Editing a minibinder against a Leptospira PemK/MazF toxin

Our target was a type II toxin-antitoxin system toxin of the PemK/MazF family, from Leptospira: MIKGDIGLFELPRQGGHEQEGMRPAIIVSYQNNCNHNMLMVIPITSNLTATRYPNTIELIPSTENGLTKPSIALIFQLRSISKNRFKKHLGKLSLQDLNYINLNMKALLQI

We began with this 74-residue minibinder: MSEKIREAARRQLELYRRVKAGEVPPEDREAALAKVKMKLGVLAILQGPDADSFPDEEDRELFREAVAAAEAEQ

Predicted starting complex, target first:
């Protein structure tokens, strides 16, 4: 479980209308960014209407990333979760897509 | 660049404390808390793999506090 890994996570409810249950998400934290048993992740959805929200990045499915459909990374929904929520490894995000995520995080903070 | 991240972290931690203290309308509290915790998480990540090893103790404490807030339950 390292930065750039895409996994299937059991995401708990967060403030109402986010997805509960098994969802793909990107690990975006280094170990030193979190307490020992925690990760920071960005949820992924295959609902393409999500591109209407700011701070989203489209992910193209590939053998490397393990996605089977065009998907959206929901950067504005970045959250901390327990490592125990990691259920299955799906793949790895490309370096190019990781760079896009980093740029979007800076834009989200307006820095 | 790093100074901008530190300043942003201090502002978000102040906002976090105000939200926790009930200084927002009750109907907005859940969304405000989620948003500030997300930004604190982003700020922690943008410091990179060496955030915990900063030579300045004040900086180390700042980012430990940001991480703790981002990870806190409700």
């Amino acid at each position: 479980m390292i930065k750039g890994d895409i996994g299937l996570f059991e995401l708990p409810r967060q403030g109402g209308h986010e997805q509960e249950g098994m969802r793909p998400a990107i690990i975006v934290s280094y170990q030193n960014n979190c307490n020992h048993n925690m990760l920071m992740v960005i949820p992924i959805t295959s609902n393409l209407t999500a591109t209407r929200y700011p701070n989203t990045i489209e992910l193209i499915p590939s053998t490397e990333n393990g996605l089977t459909k065009p998907s959206i990374a929901l950067i504005f929904q970045l959250r901390s979760i327990s490592k125990n929520r990691f259920k299955k490894h799906l793949g790895k995000l490309s370096l190019q897509d990781l760079n896009y995520i980093n740029l979007n995080m800076k834009a989200l903070l307006q820095i | 660049m790093s100074e901008k991240i530190r300043e942003a972290a201090r502002r978000q931690l102040e906002l976090y404390r105000r939200v926790k203290a009930g200084e927002v309308p009750p109907e907005d509290r859940e969304a405000a808390l989620a948003k500030v915790k997300m930004k604190l998480g982003v700020l922690a990540i943008l410091q990179g793999p060496d955030a915990d090893s900063f030579p300045d103790e004040e900086d180390r404490e700042l980012f430990r506090e940001a991480v703790a807030a981002a990870e806190a339950e409700q």

Every structure and binding change you will hear about came from a prediction model, and none was measured.

At the start, the binder's second helix lay against a largely hydrophobic patch formed by the target's V28, M40, F76, L78, M105, L108 and L109. The following loop and third helix met a more polar stretch, from the target's Y30 to N35. Each round edited the running best and was compared with it.

Round 1. Consider E30->T with G41->M, which the model expected to worsen binding. Both sat in the second helix. T30 lost the glutamate's contact with the target's G15. G41 had only grazed the target's M40 and L78, whereas methionine pressed against them and reached R79 and S80. Yet the binder's K39 lost the target's L108, and its V42 lost L78, so the added bulk may have disturbed neighbouring packing. The starting design stayed.

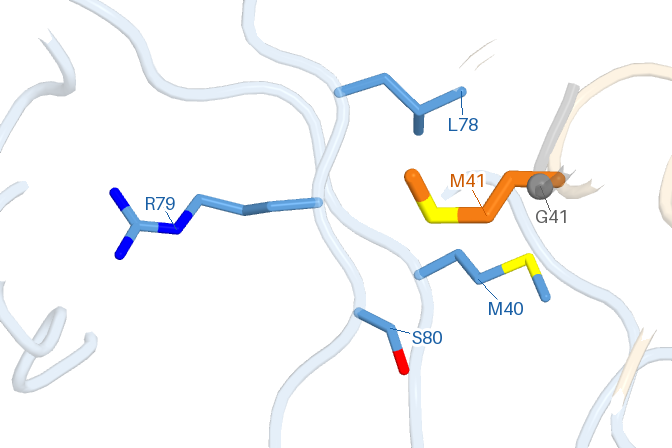
G41->M beside the target's M40, L78, R79 and S80, with the old side chain gray, the new one orange and target residues blue. Dashes in these pictures mark polar contacts in a single prediction; the discussion ignores those that don't recur across predictions.

Round 2. Upon A34->L, P49->M and V67->H, the complex was predicted to form far less readily. In the binder, A34 had brushed the target's Q14, the loop's P49 had rested on Y30 and hydrogen-bonded to N32 through its backbone, and the third helix's V67 had touched C34. The model could not place the variant reliably, so no single edit could be blamed.

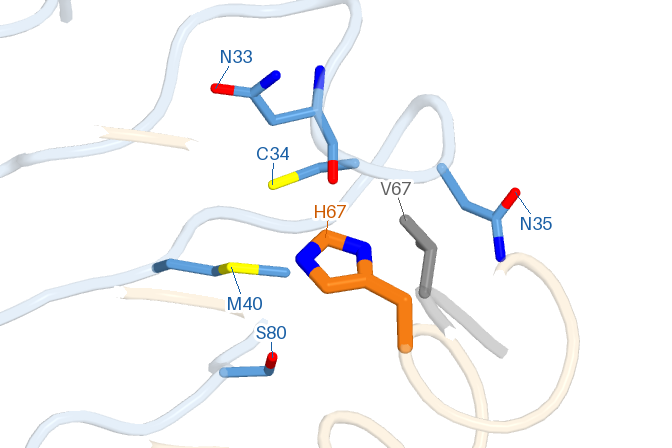
V67->H, laid onto the earlier pose, near the target's N33, C34 and N35.

Round 3. Introducing E71->F gave a steep decline in predicted binding. This third-helix glutamate had hydrogen-bonded to the target's N35, including its backbone, and packed against the target's M38 and S80. Phenylalanine, which cannot make those bonds, settled on the target's M38, L39 and M40. The pose shifted, and the second helix lost contacts with the target's G15, F76 and L108. The glutamate probably helped hold the binder in register.

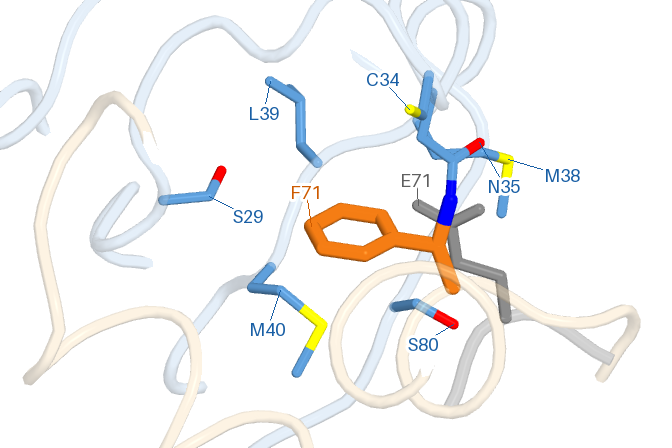
E71->F with the target's N35, M38, L39, M40 and S80.

Round 4. Given V42->M, the model expected improved binding. From the middle of the second helix, valine had touched the target's L78, M105 and L109. Methionine kept these and reached I75 and L108 too, suggesting that a longer, flexible hydrophobic chain filled the patch better. The binder's L46 also gained the target's N102, although its M38 and I45 let go of L78. This became the running best.

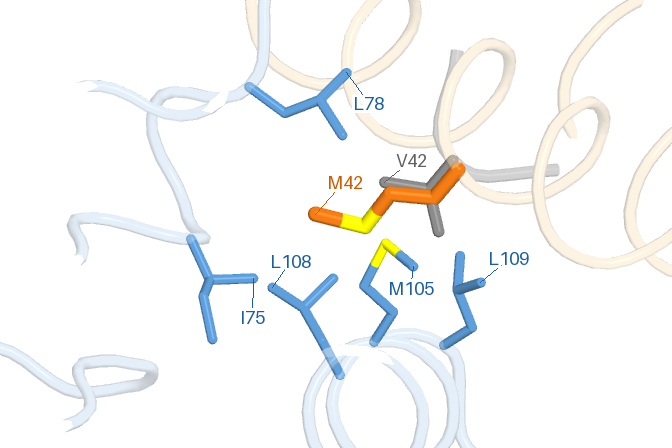
V42->M among the target's I75, L78, M105, L108 and L109.

Round 5. Consider A8->L, K39->I and I45->N, which together made predicted binding far worse. The first helix's A8 had scarcely met the target's I111. In the second helix, K39 had lain along the target's L108 and L109, and I45 against V28, S29 and M40. No dependable pose emerged to show which change mattered.

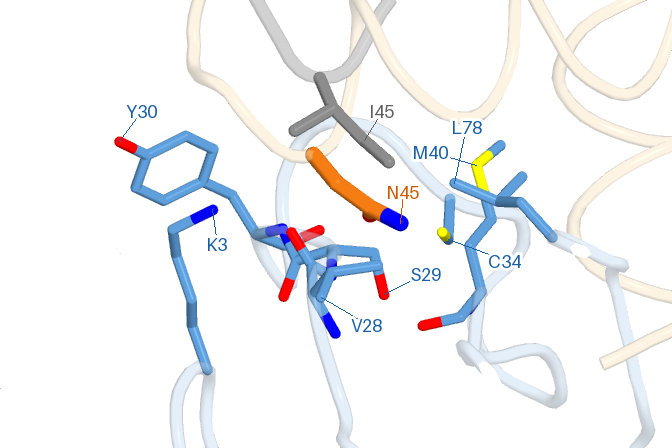
I45->N, laid onto the earlier pose, near the target's V28, S29 and M40.

Round 6. Upon I45->V, F54->L and Q74->N, the modelled complex formed more readily. The smaller valine kept the target's V28 and M40 but dropped S29. Binder positions 54 and 74, both in loops, had no lasting target contact before or after, while the binder's E71 traded the target's S80 for C34. These small changes did not explain the gain. All three edits went into the running best.

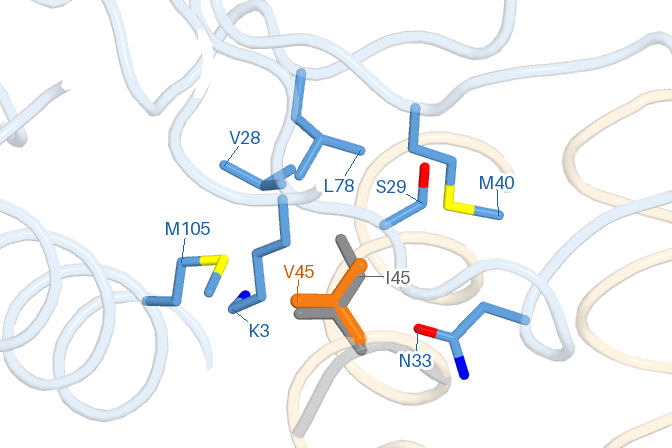
I45->V beside the target's V28, S29 and M40.

Round 7. Introducing K37->L, L43->A and E71->P brought a large decline in predicted binding. Binder position 37 stayed clear of the target. Shortening L43 left it hardly reaching the target's L109, and P71 gave up C34, N35 and M38 on the target for a faint touch on R79 and S80. The pose moved. Proline may have both disturbed the helix and removed a polar anchor, though it was not tested alone.

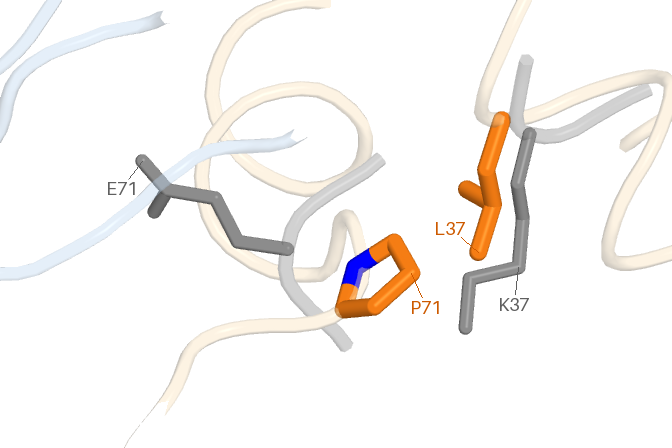
E71->P and K37->L, with the old binder laid onto the new pose and no target residue near enough to draw.

Round 8. Given M38->H, L46->Q and G48->Y, the model expected greatly diminished binding. The binder's M38 had packed against the target's F76 and L108, its L46 against N102, M105 and K106, and its G48 backbone had bonded to N33. The variant found no convincing pose. More polar groups on the hydrophobic face, or a ring in place of the loop's glycine, could each have contributed.

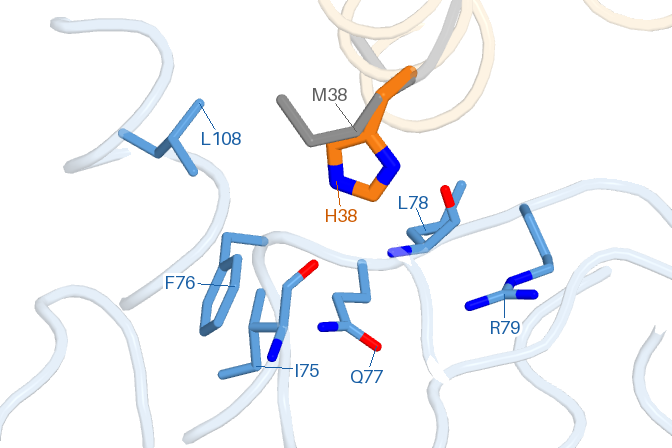
M38->H, laid onto the earlier pose, near the target's F76, L78 and L108.

Round 9. Consider A31->R with V45->F, which sharply worsened predicted binding. Binder position 31 made no stable contact either way. F45 kept the target's V28, left M40, and lay against K3, L98 and M105, with a backbone hydrogen bond to K3. The pose shifted and the binder's G48 lost its bond to the target's N33. The ring was plausibly too large for the valine's place.

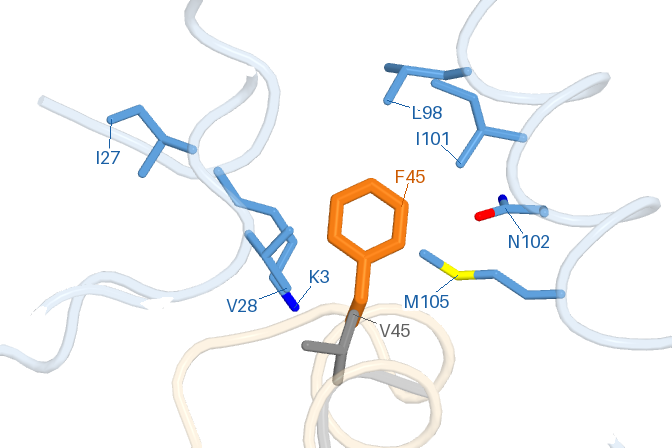
V45->F with the target's K3, V28, L98 and M105.

Round 10. Upon M38->Y, M42->Q and V67->H, the complex formed far less readily in the model. The binder's two methionines had covered much of the hydrophobic patch, and its V67 had touched the target's N33 and C34. There was no trustworthy pose to inspect, but a polar amide at 42 would seem a poor partner for the target's leucines.

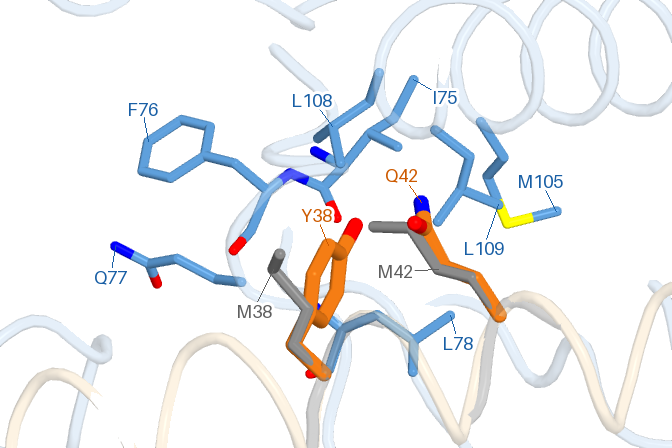
M42->Q and M38->Y, laid onto the earlier pose, near the target's I75, F76, L78, M105, L108 and L109.

Round 11. Introducing M1->F, P49->D and E71->D produced a major fall in predicted binding. The binder's first residue lost the target's K106 and I111, and its position 49 lost Y30 and N32. D71 left the target's N35 for a hydrogen bond to the S82 backbone and a salt bridge with R85, while the binder's G48 parted from N33. Keeping the charge at 71 was not enough to preserve the interface in this combination.

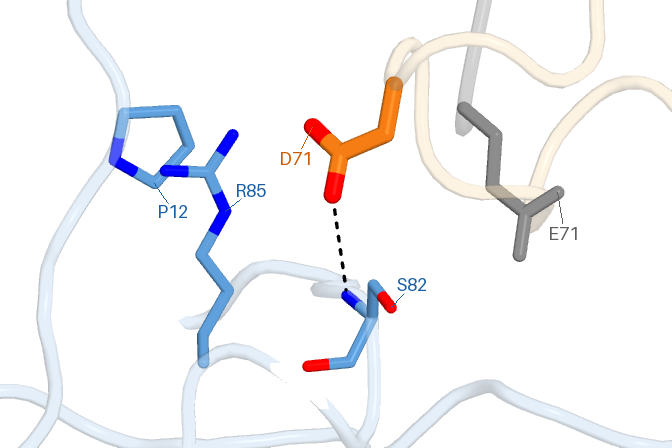
E71->D, with the old binder laid onto the new pose, near the target's P12, S82 and R85.

Round 12. Given E30->Y, L46->F and A70->V, the model expected diminished binding. Where E30 had by now no persistent contact, tyrosine hydrogen-bonded to the target's E18 and G15 backbone. F46 added the target's L109 and I111 to the leucine's partners, and V70 turned a slight touch on M40 into packing. However, the binder's V67 lost the target's N33, and its E71 lost C34. Extra bulk may have unsettled the third helix; more contacts did not make a better design.

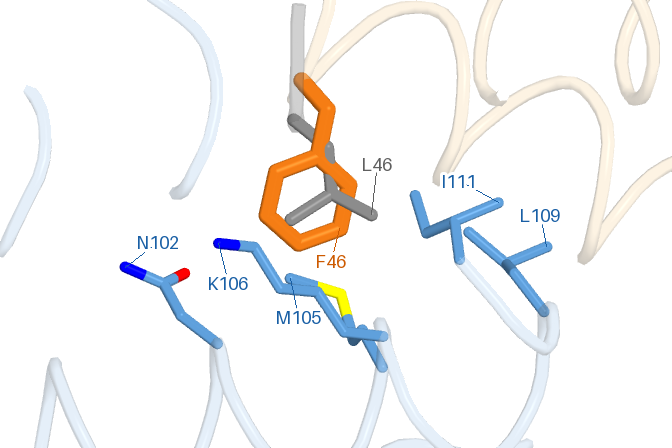
L46->F against the target's N102, M105, K106, L109 and I111.

Round 13. Consider E30->V, M38->H and L46->W, which left predicted binding much worse. The binder's E30 had no firm contact to lose, but M38 had covered the target's F76 and L108, and L46 had fitted against the target helix carrying M105. A more polar residue at 38 or a very large one at 46 might have spoiled that fit, although the pose was too uncertain to tell.

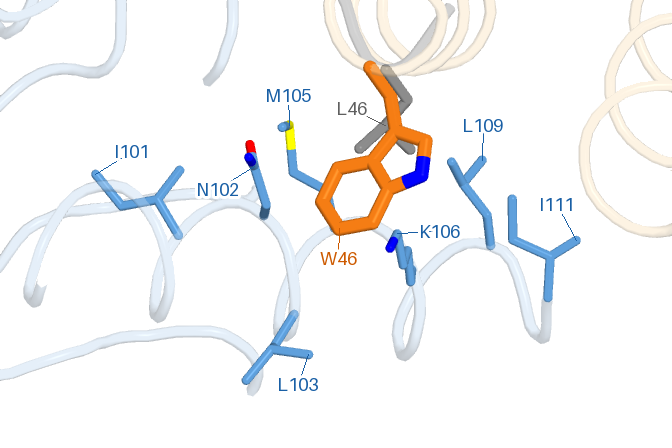
L46->W, laid onto the earlier pose, near the target's N102, M105, K106 and L109.

Round 14. Upon M42->I, L46->Y and G48->R, the predicted complex formed much less readily. I42 stayed hydrophobic but no longer reached the target's I75. Y46 kept only the target's K106, and R48 lost the backbone bond to N33, merely skimming Y30. The binder's E71 also came away from the target's C34 and N35. Both parts of the interface had thinned, which probably explained the drop.

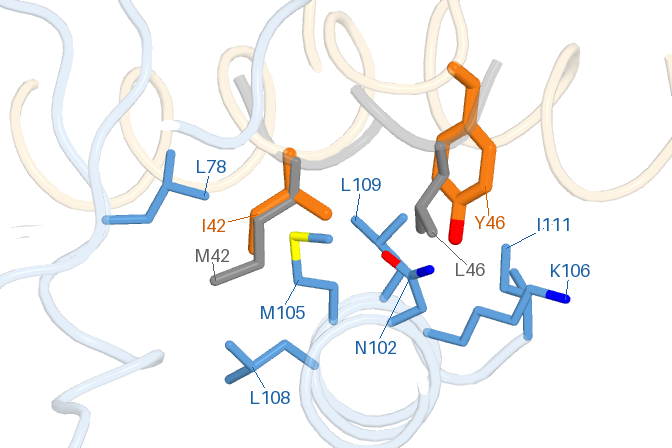
M42->I and L46->Y with the target's L78, N102, M105, K106, L108 and L109.

Round 15. Introducing M42->E and G48->V led to a severe decline in predicted binding, and no reliable pose. Glutamate put a charge where methionine had nestled among the target's hydrophobic side chains. Valine restricted a loop backbone that had bonded to the target's N33. Either could have been costly.

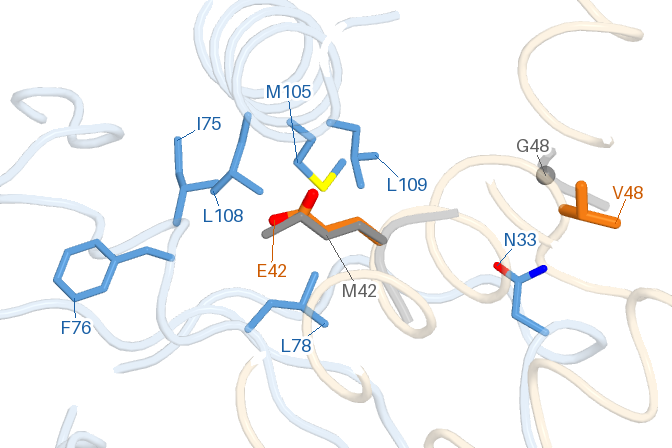
M42->E and G48->V, laid onto the earlier pose, near the target's N33, I75, L78, M105, L108 and L109.

Round 16. Given A44->V and V67->S, the model expected improved binding. The second helix's A44 had made a backbone hydrogen bond to the target's N33; valine instead packed against N33 and M40. On the third helix, serine exchanged packing on the target's N33 and C34 for a hydrogen bond to the N33 backbone. Each side chain seemed to suit its surroundings, but their effects could not be separated. Both joined the running best.

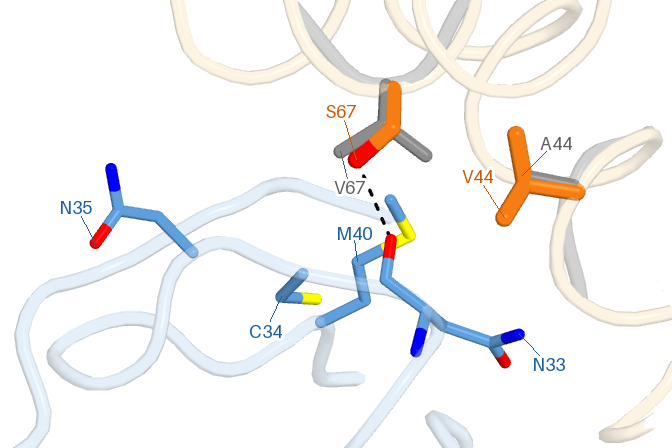
V67->S and A44->V around the target's N33, C34, N35 and M40.

Round 17. Consider V45->E, which left predicted binding about where it was. Valine had rested on the target's V28, S29 and M40. Glutamate kept S29 and hydrogen-bonded to N33 and the Y30 backbone, while the binder's P49 lost its bond to the target's N32. New polar bonds apparently offset what was lost, as might happen at the patch's rim. The running best kept its valine.

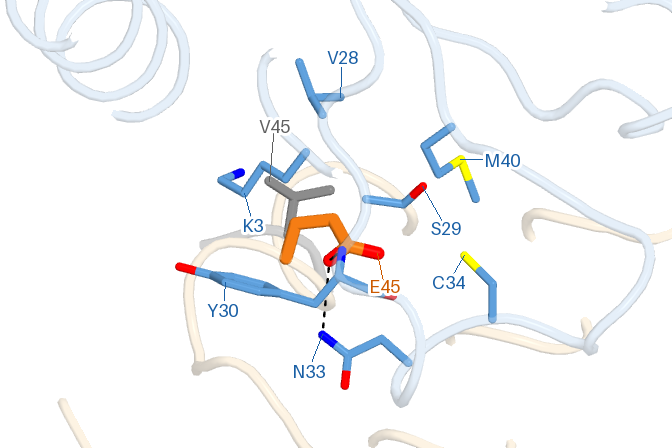
V45->E beside the target's V28, S29, Y30, N33 and M40.

The best design overall came from round 16, and carried V42->M, A44->V, I45->V, F54->L, V67->S and Q74->N. Its modelled interface was confident, and its predicted binding far better than the start's.

Here is its sequence: MSEKIREAARRQLELYRRVKAGEVPPEDREAALAKVKMKLGMLVVLQGPDADSLPDEEDRELFREASAAAEAEN

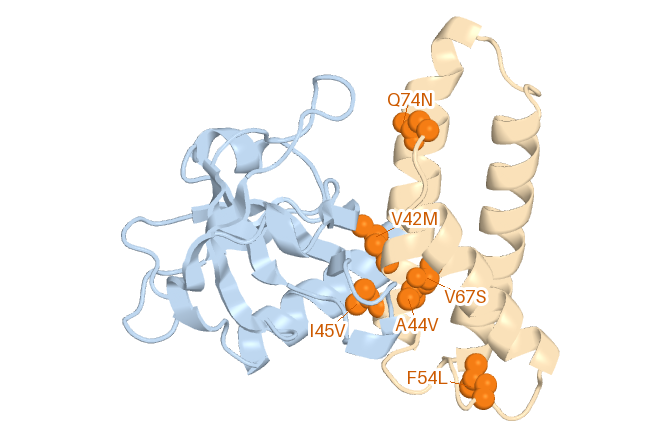
The final complex, with the target pale blue, the binder pale orange and side chains that differ from the start as orange spheres.

So what did this target want? The predictions favored a hydrophobic second helix centred on methionine at 42, the only edit to improve predicted binding by itself, against the target's I75, L78, M105, L108 and L109. The binder's M38, K39, L43 and L46 flanked it, with V44 and V45 by the target's M40. Position 45 also accepted glutamate.

Along the polar stretch, the predictions favored keeping the binder's G48 and P49, whose backbones bonded to the target's N33 and N32, a small serine at 67 for the N33 backbone, and glutamate at 71 for N35.

The clearest thing to avoid was phenylalanine at binder position 71. Aromatic rings at 45 or 46, polar residues at 38 or 42, and replacements for G41, G48 or P49 also fared poorly in the model, though always alongside other edits. Above all, the predictions favored edits that kept the hydrophobic patch and the polar stretch engaged together.